Mutational analysis of a minibinder designed against YbeY

The target was the bacterial endoribonuclease YbeY.

Target sequence: MARVQIKNQQKMPIDRPLLRRTVNLILANALGSQKTEVSLLLLDDSGITALNGQYRGKPRPTDVLSFPLYTAEELTGMQPEVLGDVVISVETAARQAERAGCALWEEISRLLIHGILHLLGFDHENNAAGARAMRARERRILAALLEDERIAGAMLS

Starting binder, 86 residues: MDLRERVADLAAEIFREFYRAFQSPDFDVPETFSLANRFEREAEELLKEVSAAGDRELQEEVFGLLRFVRRVRRYALIPVVFQERR

All structures were computer models, and the effects on binding were predicted from their interfaces rather than measured.

Round 1 applied Q59H/F63D/F82M to the starting binder, the first template. In its third helix, Gln59 hydrogen-bonded to target Glu73, Phe63 lay against target Thr71, Glu73 and Glu74, and Phe82 touched target Lys7, Gln9 and Leu41. The predicted effect was strongly negative, and the template was retained. The variant could not be placed reliably on the target. An aspartate beside two target glutamates may have been repelled, although no mutation was tested separately.

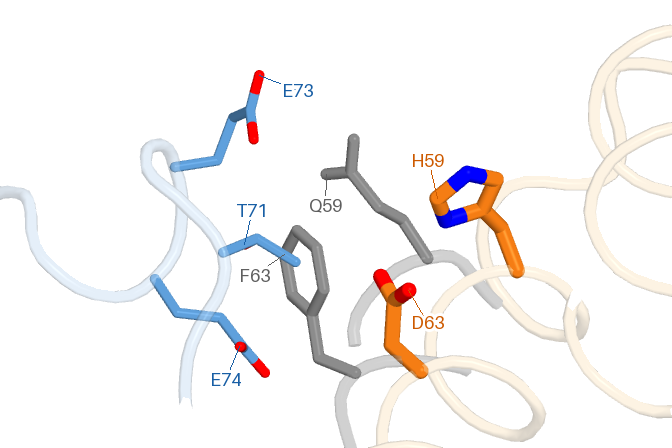
F63D and Q59H near target Thr71, Glu73 and Glu74, with old side chains in gray, new ones in orange and target residues in blue. In every panel, a dashed line is a polar contact in that particular model; the text counts only contacts that most of the models share.

Round 2 tested Q59A/R73K/E84R. Besides Gln59, this replaced binder Arg73, which rested on target Phe67 and hydrogen-bonded to the backbone of target Pro68, and Glu84, a tail residue without a lasting contact. The set was predicted to be very harmful and was dropped. No dependable binding mode emerged. Altering two hydrogen-bonding side chains at once could have been responsible, but their contributions could not be separated here.

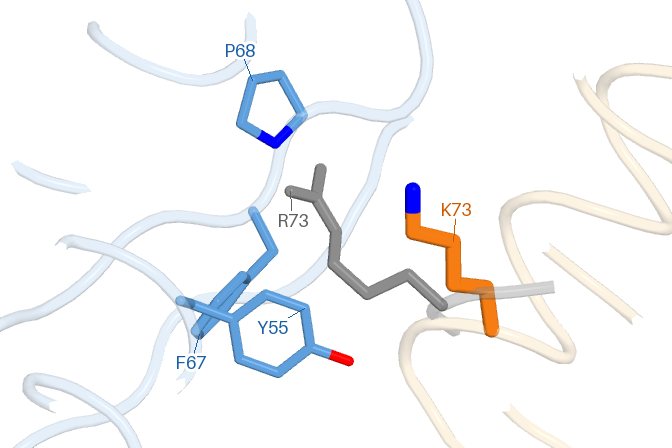
R73K with target Tyr55, Phe67 and Pro68.

Round 3 made the single mutation R70E in the third helix, where the arginine lay along target Pro68 and Leu69. Its predicted effect was strongly negative, so Arg70 stayed. The model no longer settled on a clear complex. Glutamate is shorter and oppositely charged, and it probably suited this loop poorly given the nearby target acids Glu74 and Asp85.

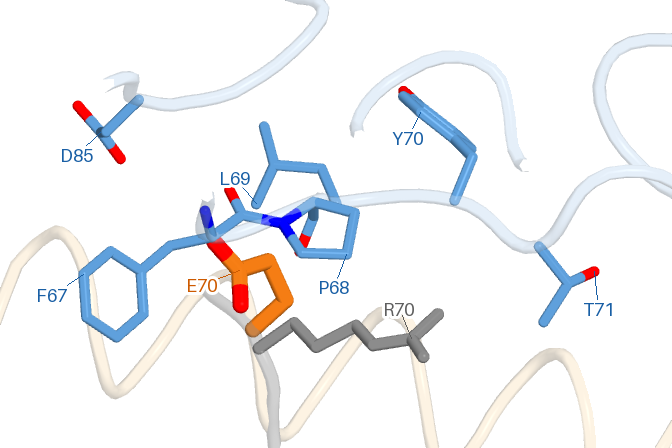
R70E, overlaid on the earlier pose, with target Phe67, Pro68, Leu69, Tyr70, Thr71 and Asp85.

Round 4 combined V50A/R73K/F82E. Binder Val50, in the second helix, had no regular target partner, while Arg73 met target Phe67 and Pro68, and Phe82 covered target Lys7, Gln9 and Leu41. This combination was predicted to be highly harmful and was discarded. Its placement was again uncertain. A charged glutamate would be a poor cover for target Leu41, but the set also shared R73K with round 2.

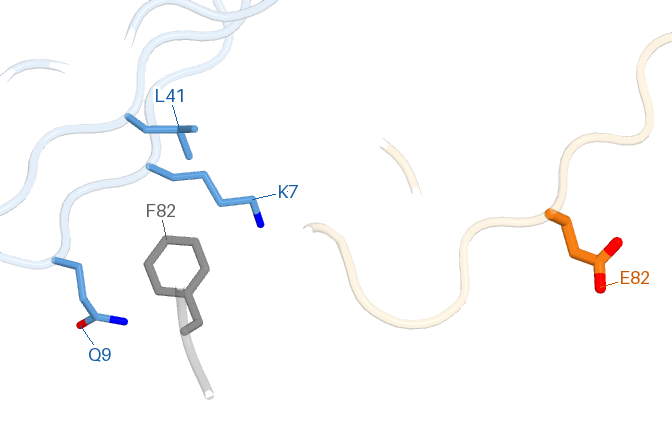
F82E, overlaid on the earlier pose, with target Lys7, Gln9 and Leu41.

Round 5 examined R73K alone, changing only the side chain that contacted target Phe67 and Pro68. The predicted effect was strongly negative, and the template was unchanged. This mutation was enough to leave the binding mode unresolved, and could by itself account for rounds 2 and 4. Lysine preserves the charge, so the position probably depended on arginine's reach and its flat guanidinium group, which can lie against an aromatic ring while donating hydrogen bonds.

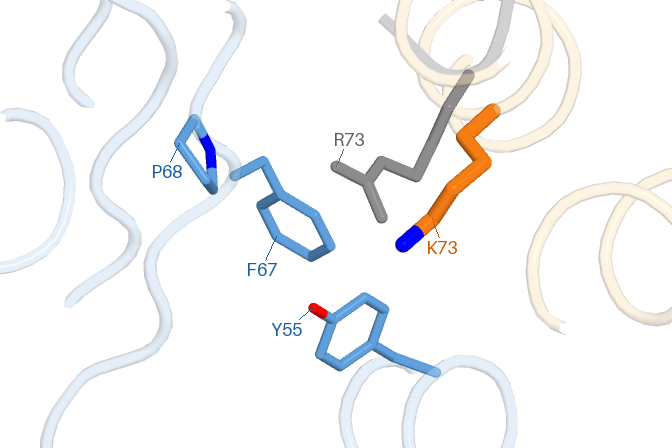
R73K beside target Tyr55, Phe67 and Pro68.

Round 6 introduced R71V at a third-helix residue that only grazed target Leu69 and Tyr70. It was predicted to be harmless but offered no gain and was not adopted. Valine still brushed target Leu69, while binder Arg67 lost its close packing with target Glu74. The position seemed peripheral enough to accept a small nonpolar side chain.

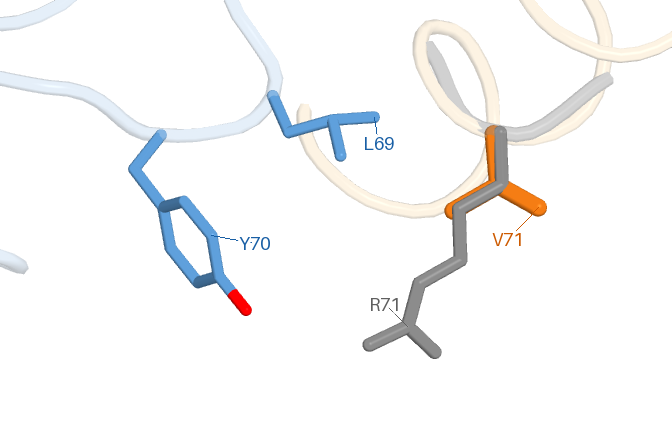
R71V with target Leu69 and Tyr70.

Round 7 tested I78Y, late in the third helix, where isoleucine made no consistent contact with the target. The predicted effect was positive, and this variant became the template. Tyr78 lay against target Lys7 and Leu41 and hydrogen-bonded to target Ser39 and Asp85, while binder Arg70 gained a hydrogen bond to target Thr71. Tyrosine probably suited this mixed patch of the target's sheet because its ring reached the nonpolar surface and its hydroxyl reached the polar groups alongside.

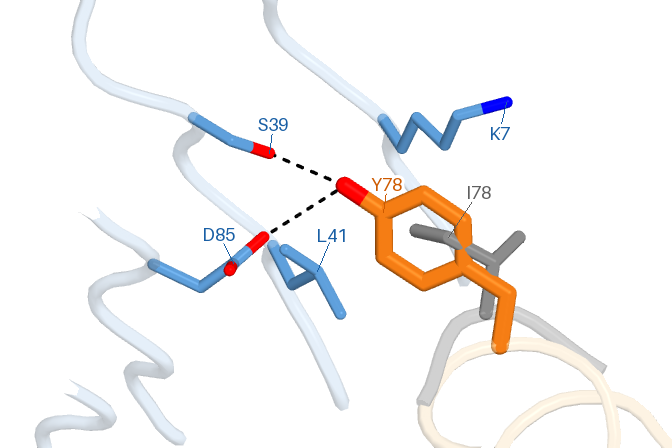
I78Y with target Lys7, Ser39, Leu41 and Asp85.

Round 8 made L77F at the neighboring position, where leucine sat among target Leu41, Leu51, Phe67 and Asp85. The mutation was predicted to be harmful, and Leu77 was kept. Phenylalanine touched only target Leu51, and the hydrogen bonds from binder Arg73 to target Pro68 and from binder Tyr78 to target Asp85 disappeared. The larger, rigid ring probably fitted the hollow poorly and shifted the helix.

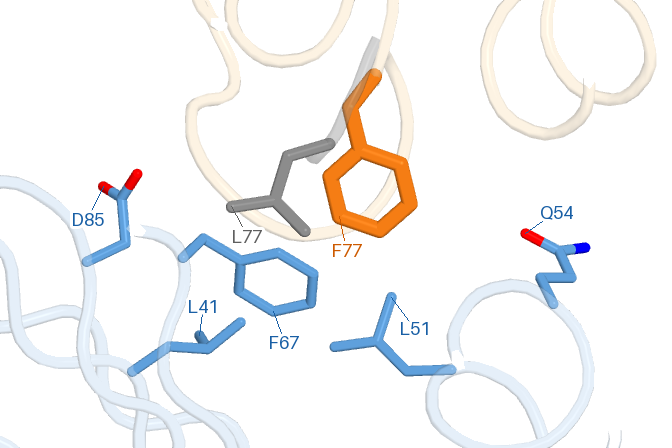
L77F with target Leu41, Leu51, Gln54, Phe67 and Asp85.

Round 9 applied P30A near the start of the second helix, where proline made glancing contact with target Gln54. The predicted effect was neutral, and the template stood. Alanine made similarly light contact, although binder Arg70 lost its hydrogen bond to target Thr71 and binder Leu77 lost contact with target Leu41. The proline ring apparently contributed little at this edge.

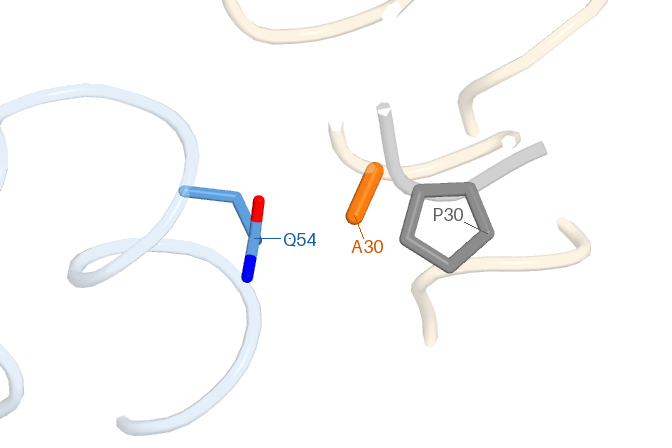
P30A with target Gln54.

Round 10 tested F27I/P30A/R85A. Binder Phe27 and Arg85 lay in loops without persistent target contacts, and Pro30 skimmed target Gln54. Together the mutations were predicted to be helpful, and all were carried forward in a new template. None formed a new contact itself. Elsewhere, binder Arg70 gained a hydrogen bond to the backbone of target Tyr70, and binder Arg74 replaced Tyr78 as the partner of target Ser39. Because P30A alone had been neutral, the gain probably involved one or both loop mutations, but the contacts did not show how.

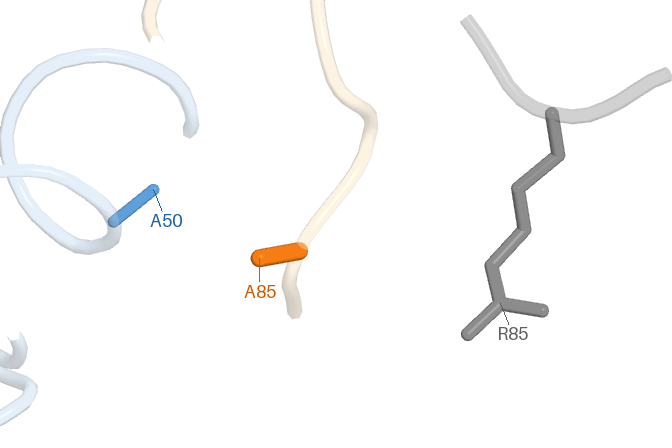
R85A, with the old binder overlaid on the new pose, near target Ala50.

Round 11 combined R70K/Y78Q/R86Y. Binder Arg70 contacted target Pro68, Leu69 and the Tyr70 backbone, Tyr78 engaged target Lys7, Leu41 and Asp85, and the terminal Arg86 had no stable partner. The predicted effect was strongly negative, and the set was rejected. No credible complex was obtained. Losing either the guanidinium group at position 70 or the ring at position 78 could have contributed.

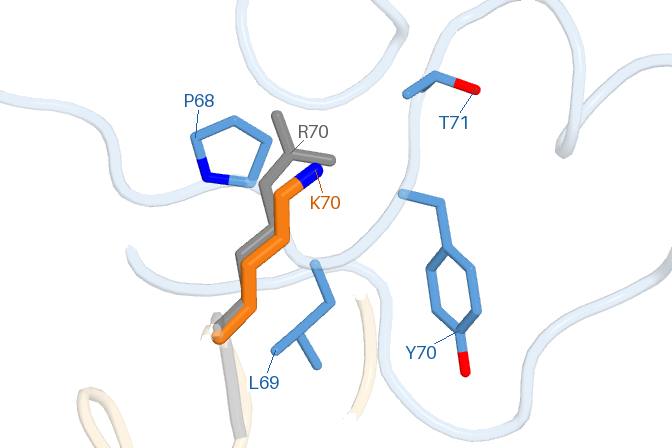
R70K with target Pro68, Leu69, Tyr70 and Thr71.

Round 12 made E84L in the binder's tail, where glutamate had no lasting contact. This was predicted to be harmless, without improving on the template, and was not retained. Leu84 reached target Ala50, and binder Val81 picked up target Leu41. A small nonpolar contact from a presumably mobile tail seemed to add little.

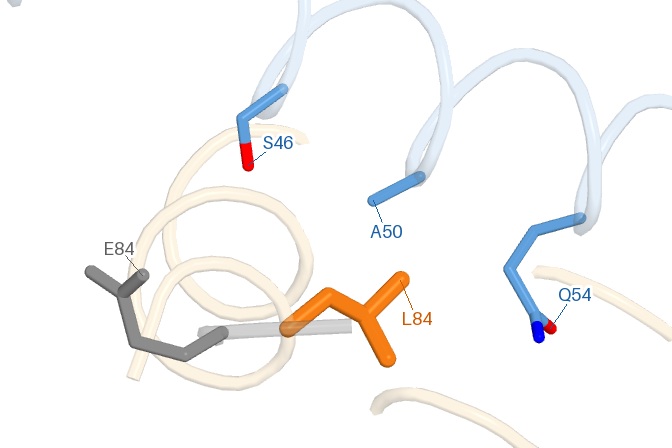
E84L with target Ser46, Ala50 and Gln54.

Round 13 tested R6K/S51M/E84L, in the first helix, second helix and tail respectively. None of the original residues touched the target consistently. The predicted effect was again neutral, leaving the template in place. Binder Met51 reached target Glu73, Leu84 reached target Ala50, and Lys6 stayed clear. Meanwhile, binder Leu77 lost target Leu41 and Phe82 lost target Lys7, so gains at the rim may have been offset by losses on the sheet.

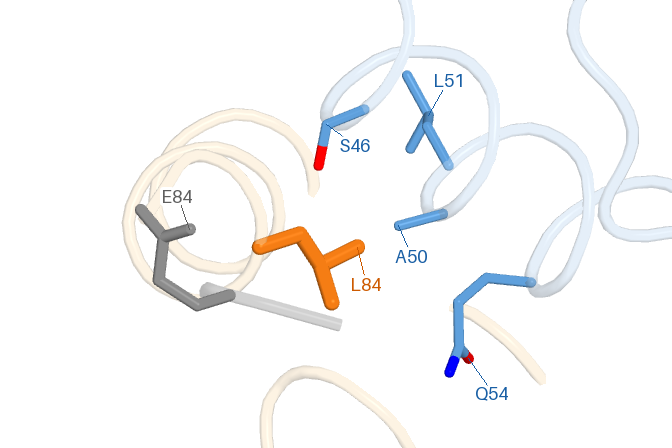
E84L with target Ser46, Ala50, Leu51 and Gln54.

Round 14 applied F33M/K48G/Y78T. In the second helix, Phe33 lay against target Leu51, Gln54 and Phe67, whereas Lys48 had no regular contact. Tyr78 met target Lys7, Leu41 and Asp85. The mutations were predicted to be very harmful and were not kept. Met33 retained target Gln54 and Phe67 but missed Leu51, and neither Gly48 nor Thr78 engaged the target. Binder Arg73 and Arg74 lost their hydrogen bonds to target Pro68 and Ser39, and Leu77 lost target Leu41. Removing two aromatic rings probably loosened the interface, and glycine may have weakened the helix, but the causes were not isolated.

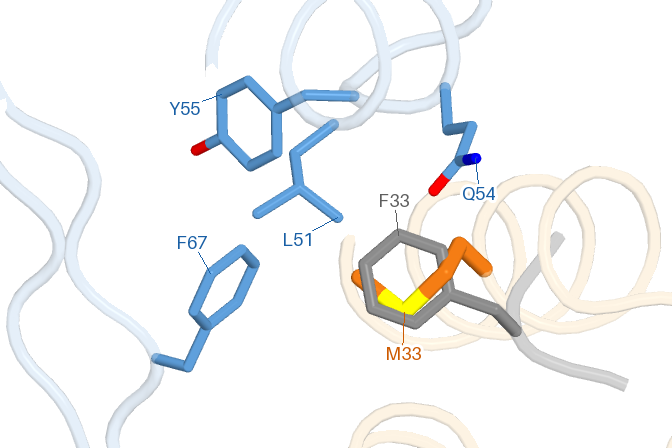
F33M with target Leu51, Gln54, Tyr55 and Phe67.

Round 15 combined A30S/R70S/R73I. Binder Ala30 lightly touched target Gln54, while Arg70 and Arg73 together held the target stretch from Phe67 to Tyr70. A strongly negative effect was predicted, and the template was retained. The variant had no well-defined position on the target. Serine and isoleucine were probably too short to replace the arginines' contacts with this stretch.

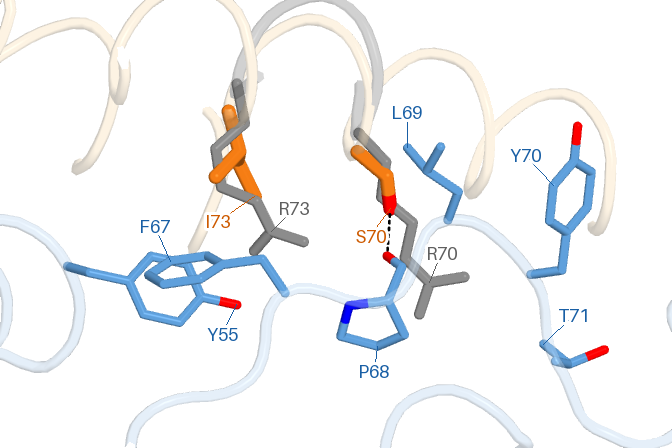
R70S and R73I with target Tyr55, Phe67, Pro68, Leu69, Tyr70 and Thr71.

Round 16 tested R71Q, where the binder's arginine now only brushed target Leu69. The predicted effect was negative, so Arg71 remained. Glutamine kept that marginal contact, and binder Val81 gained target Leu41. These contacts did not explain the decline, particularly as valine had been tolerated here in an earlier template.

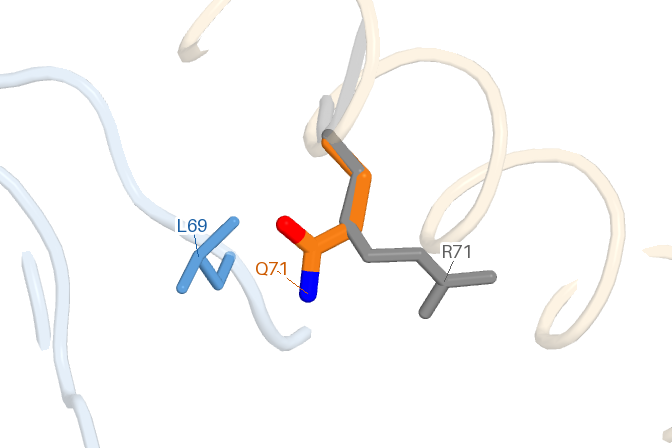
R71Q with target Leu69.

Round 17 isolated R73I, replacing the arginine that met target Phe67 and the Pro68 backbone. It was predicted to be highly harmful and was discarded. Isoleucine still touched target Phe67 but could not hydrogen-bond to Pro68. Binder Val81 and Glu84 gained target Leu41 and Ala50 respectively, while Leu77 lost target Leu41. Taken with R73K, this suggested that neither nonpolar contact nor positive charge alone could stand in for arginine.

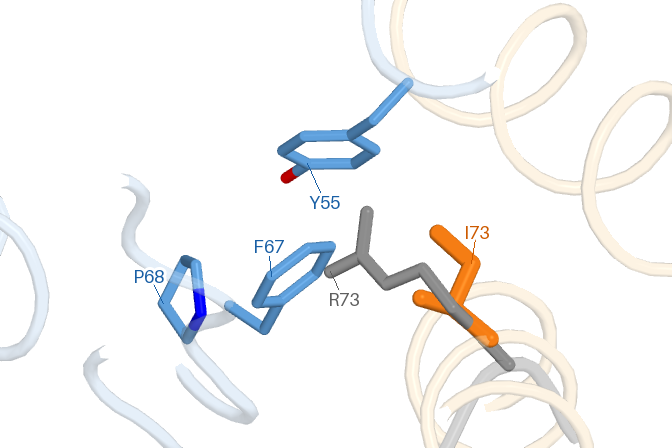
R73I with target Tyr55, Phe67 and Pro68.

Round 18 introduced S24Q/S34K/P79I, in a loop, the second helix and the third helix respectively. None of these binder residues had a persistent target contact. The predicted effect was positive, and the variant became the template. The new side chains also stayed off the target, but hydrogen bonds formed from binder Asn37 to the target Tyr55 backbone, from Ser51 to target Glu73, and from Tyr78 to target Ser39. Binder Phe33 lost target Phe67, and both Arg70 and Arg73 lost target Pro68, so that backbone hydrogen bond was apparently dispensable here. Removing a proline may have regularized the third helix, although no mutation could be credited individually.

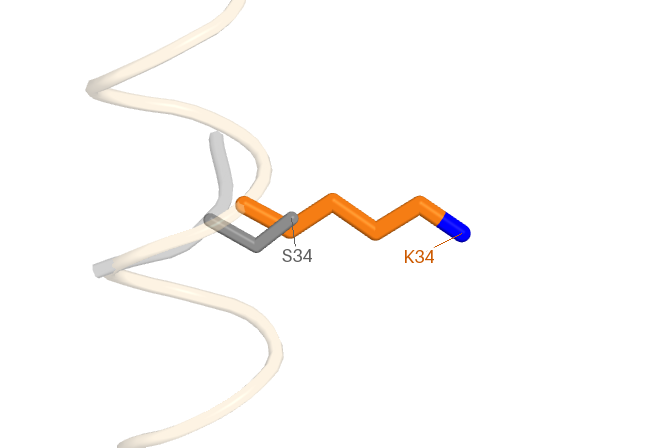
S34K, with the old binder overlaid on the new pose and no target residue near enough to be drawn.

The best design came from round 18 and carried S24Q/F27I/P30A/S34K/I78Y/P79I/R85A. Its interface was modelled with confidence, and it was predicted to bind far better than the starting binder.

Final sequence: MDLRERVADLAAEIFREFYRAFQQPDIDVAETFKLANRFEREAEELLKEVSAAGDRELQEEVFGLLRFVRRVRRYALYIVVFQEAR

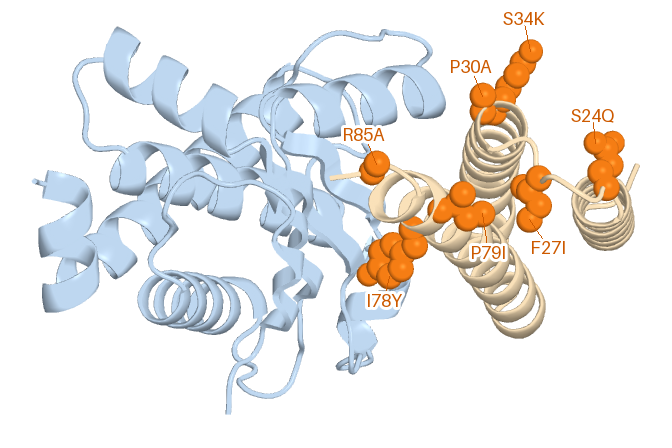
The final complex, with the target in pale blue, the binder in pale orange and the mutated side chains as orange spheres.

Overall, the predictions favored a binder whose third helix laid arginines along the target stretch from Phe67 to Thr71. Binder Arg73, against target Phe67, accepted neither lysine nor isoleucine, and every variant lacking Arg70 fared much worse. Binder Arg67 and Arg74 formed salt bridges with target Glu74 and Asp85, although neither was mutated. Position 77 favored leucine over phenylalanine among target Leu41, Leu51 and Phe67, and position 78 favored a tyrosine spanning target Leu41, Ser39 and Asp85. Binder Phe33, Phe63 and Phe82 supplied flanking aromatic contacts, but were changed only in combinations, so their individual importance remained uncertain.

The predictions argued against acidic residues facing the target's loop and neighboring glutamates, extra bulk at position 77, and glutamine at position 71. Added nonpolar contacts at the rim brought no predicted benefit, whereas two sets of mutations lying largely outside the interface did, possibly by adjusting how the binder presented its contact residues.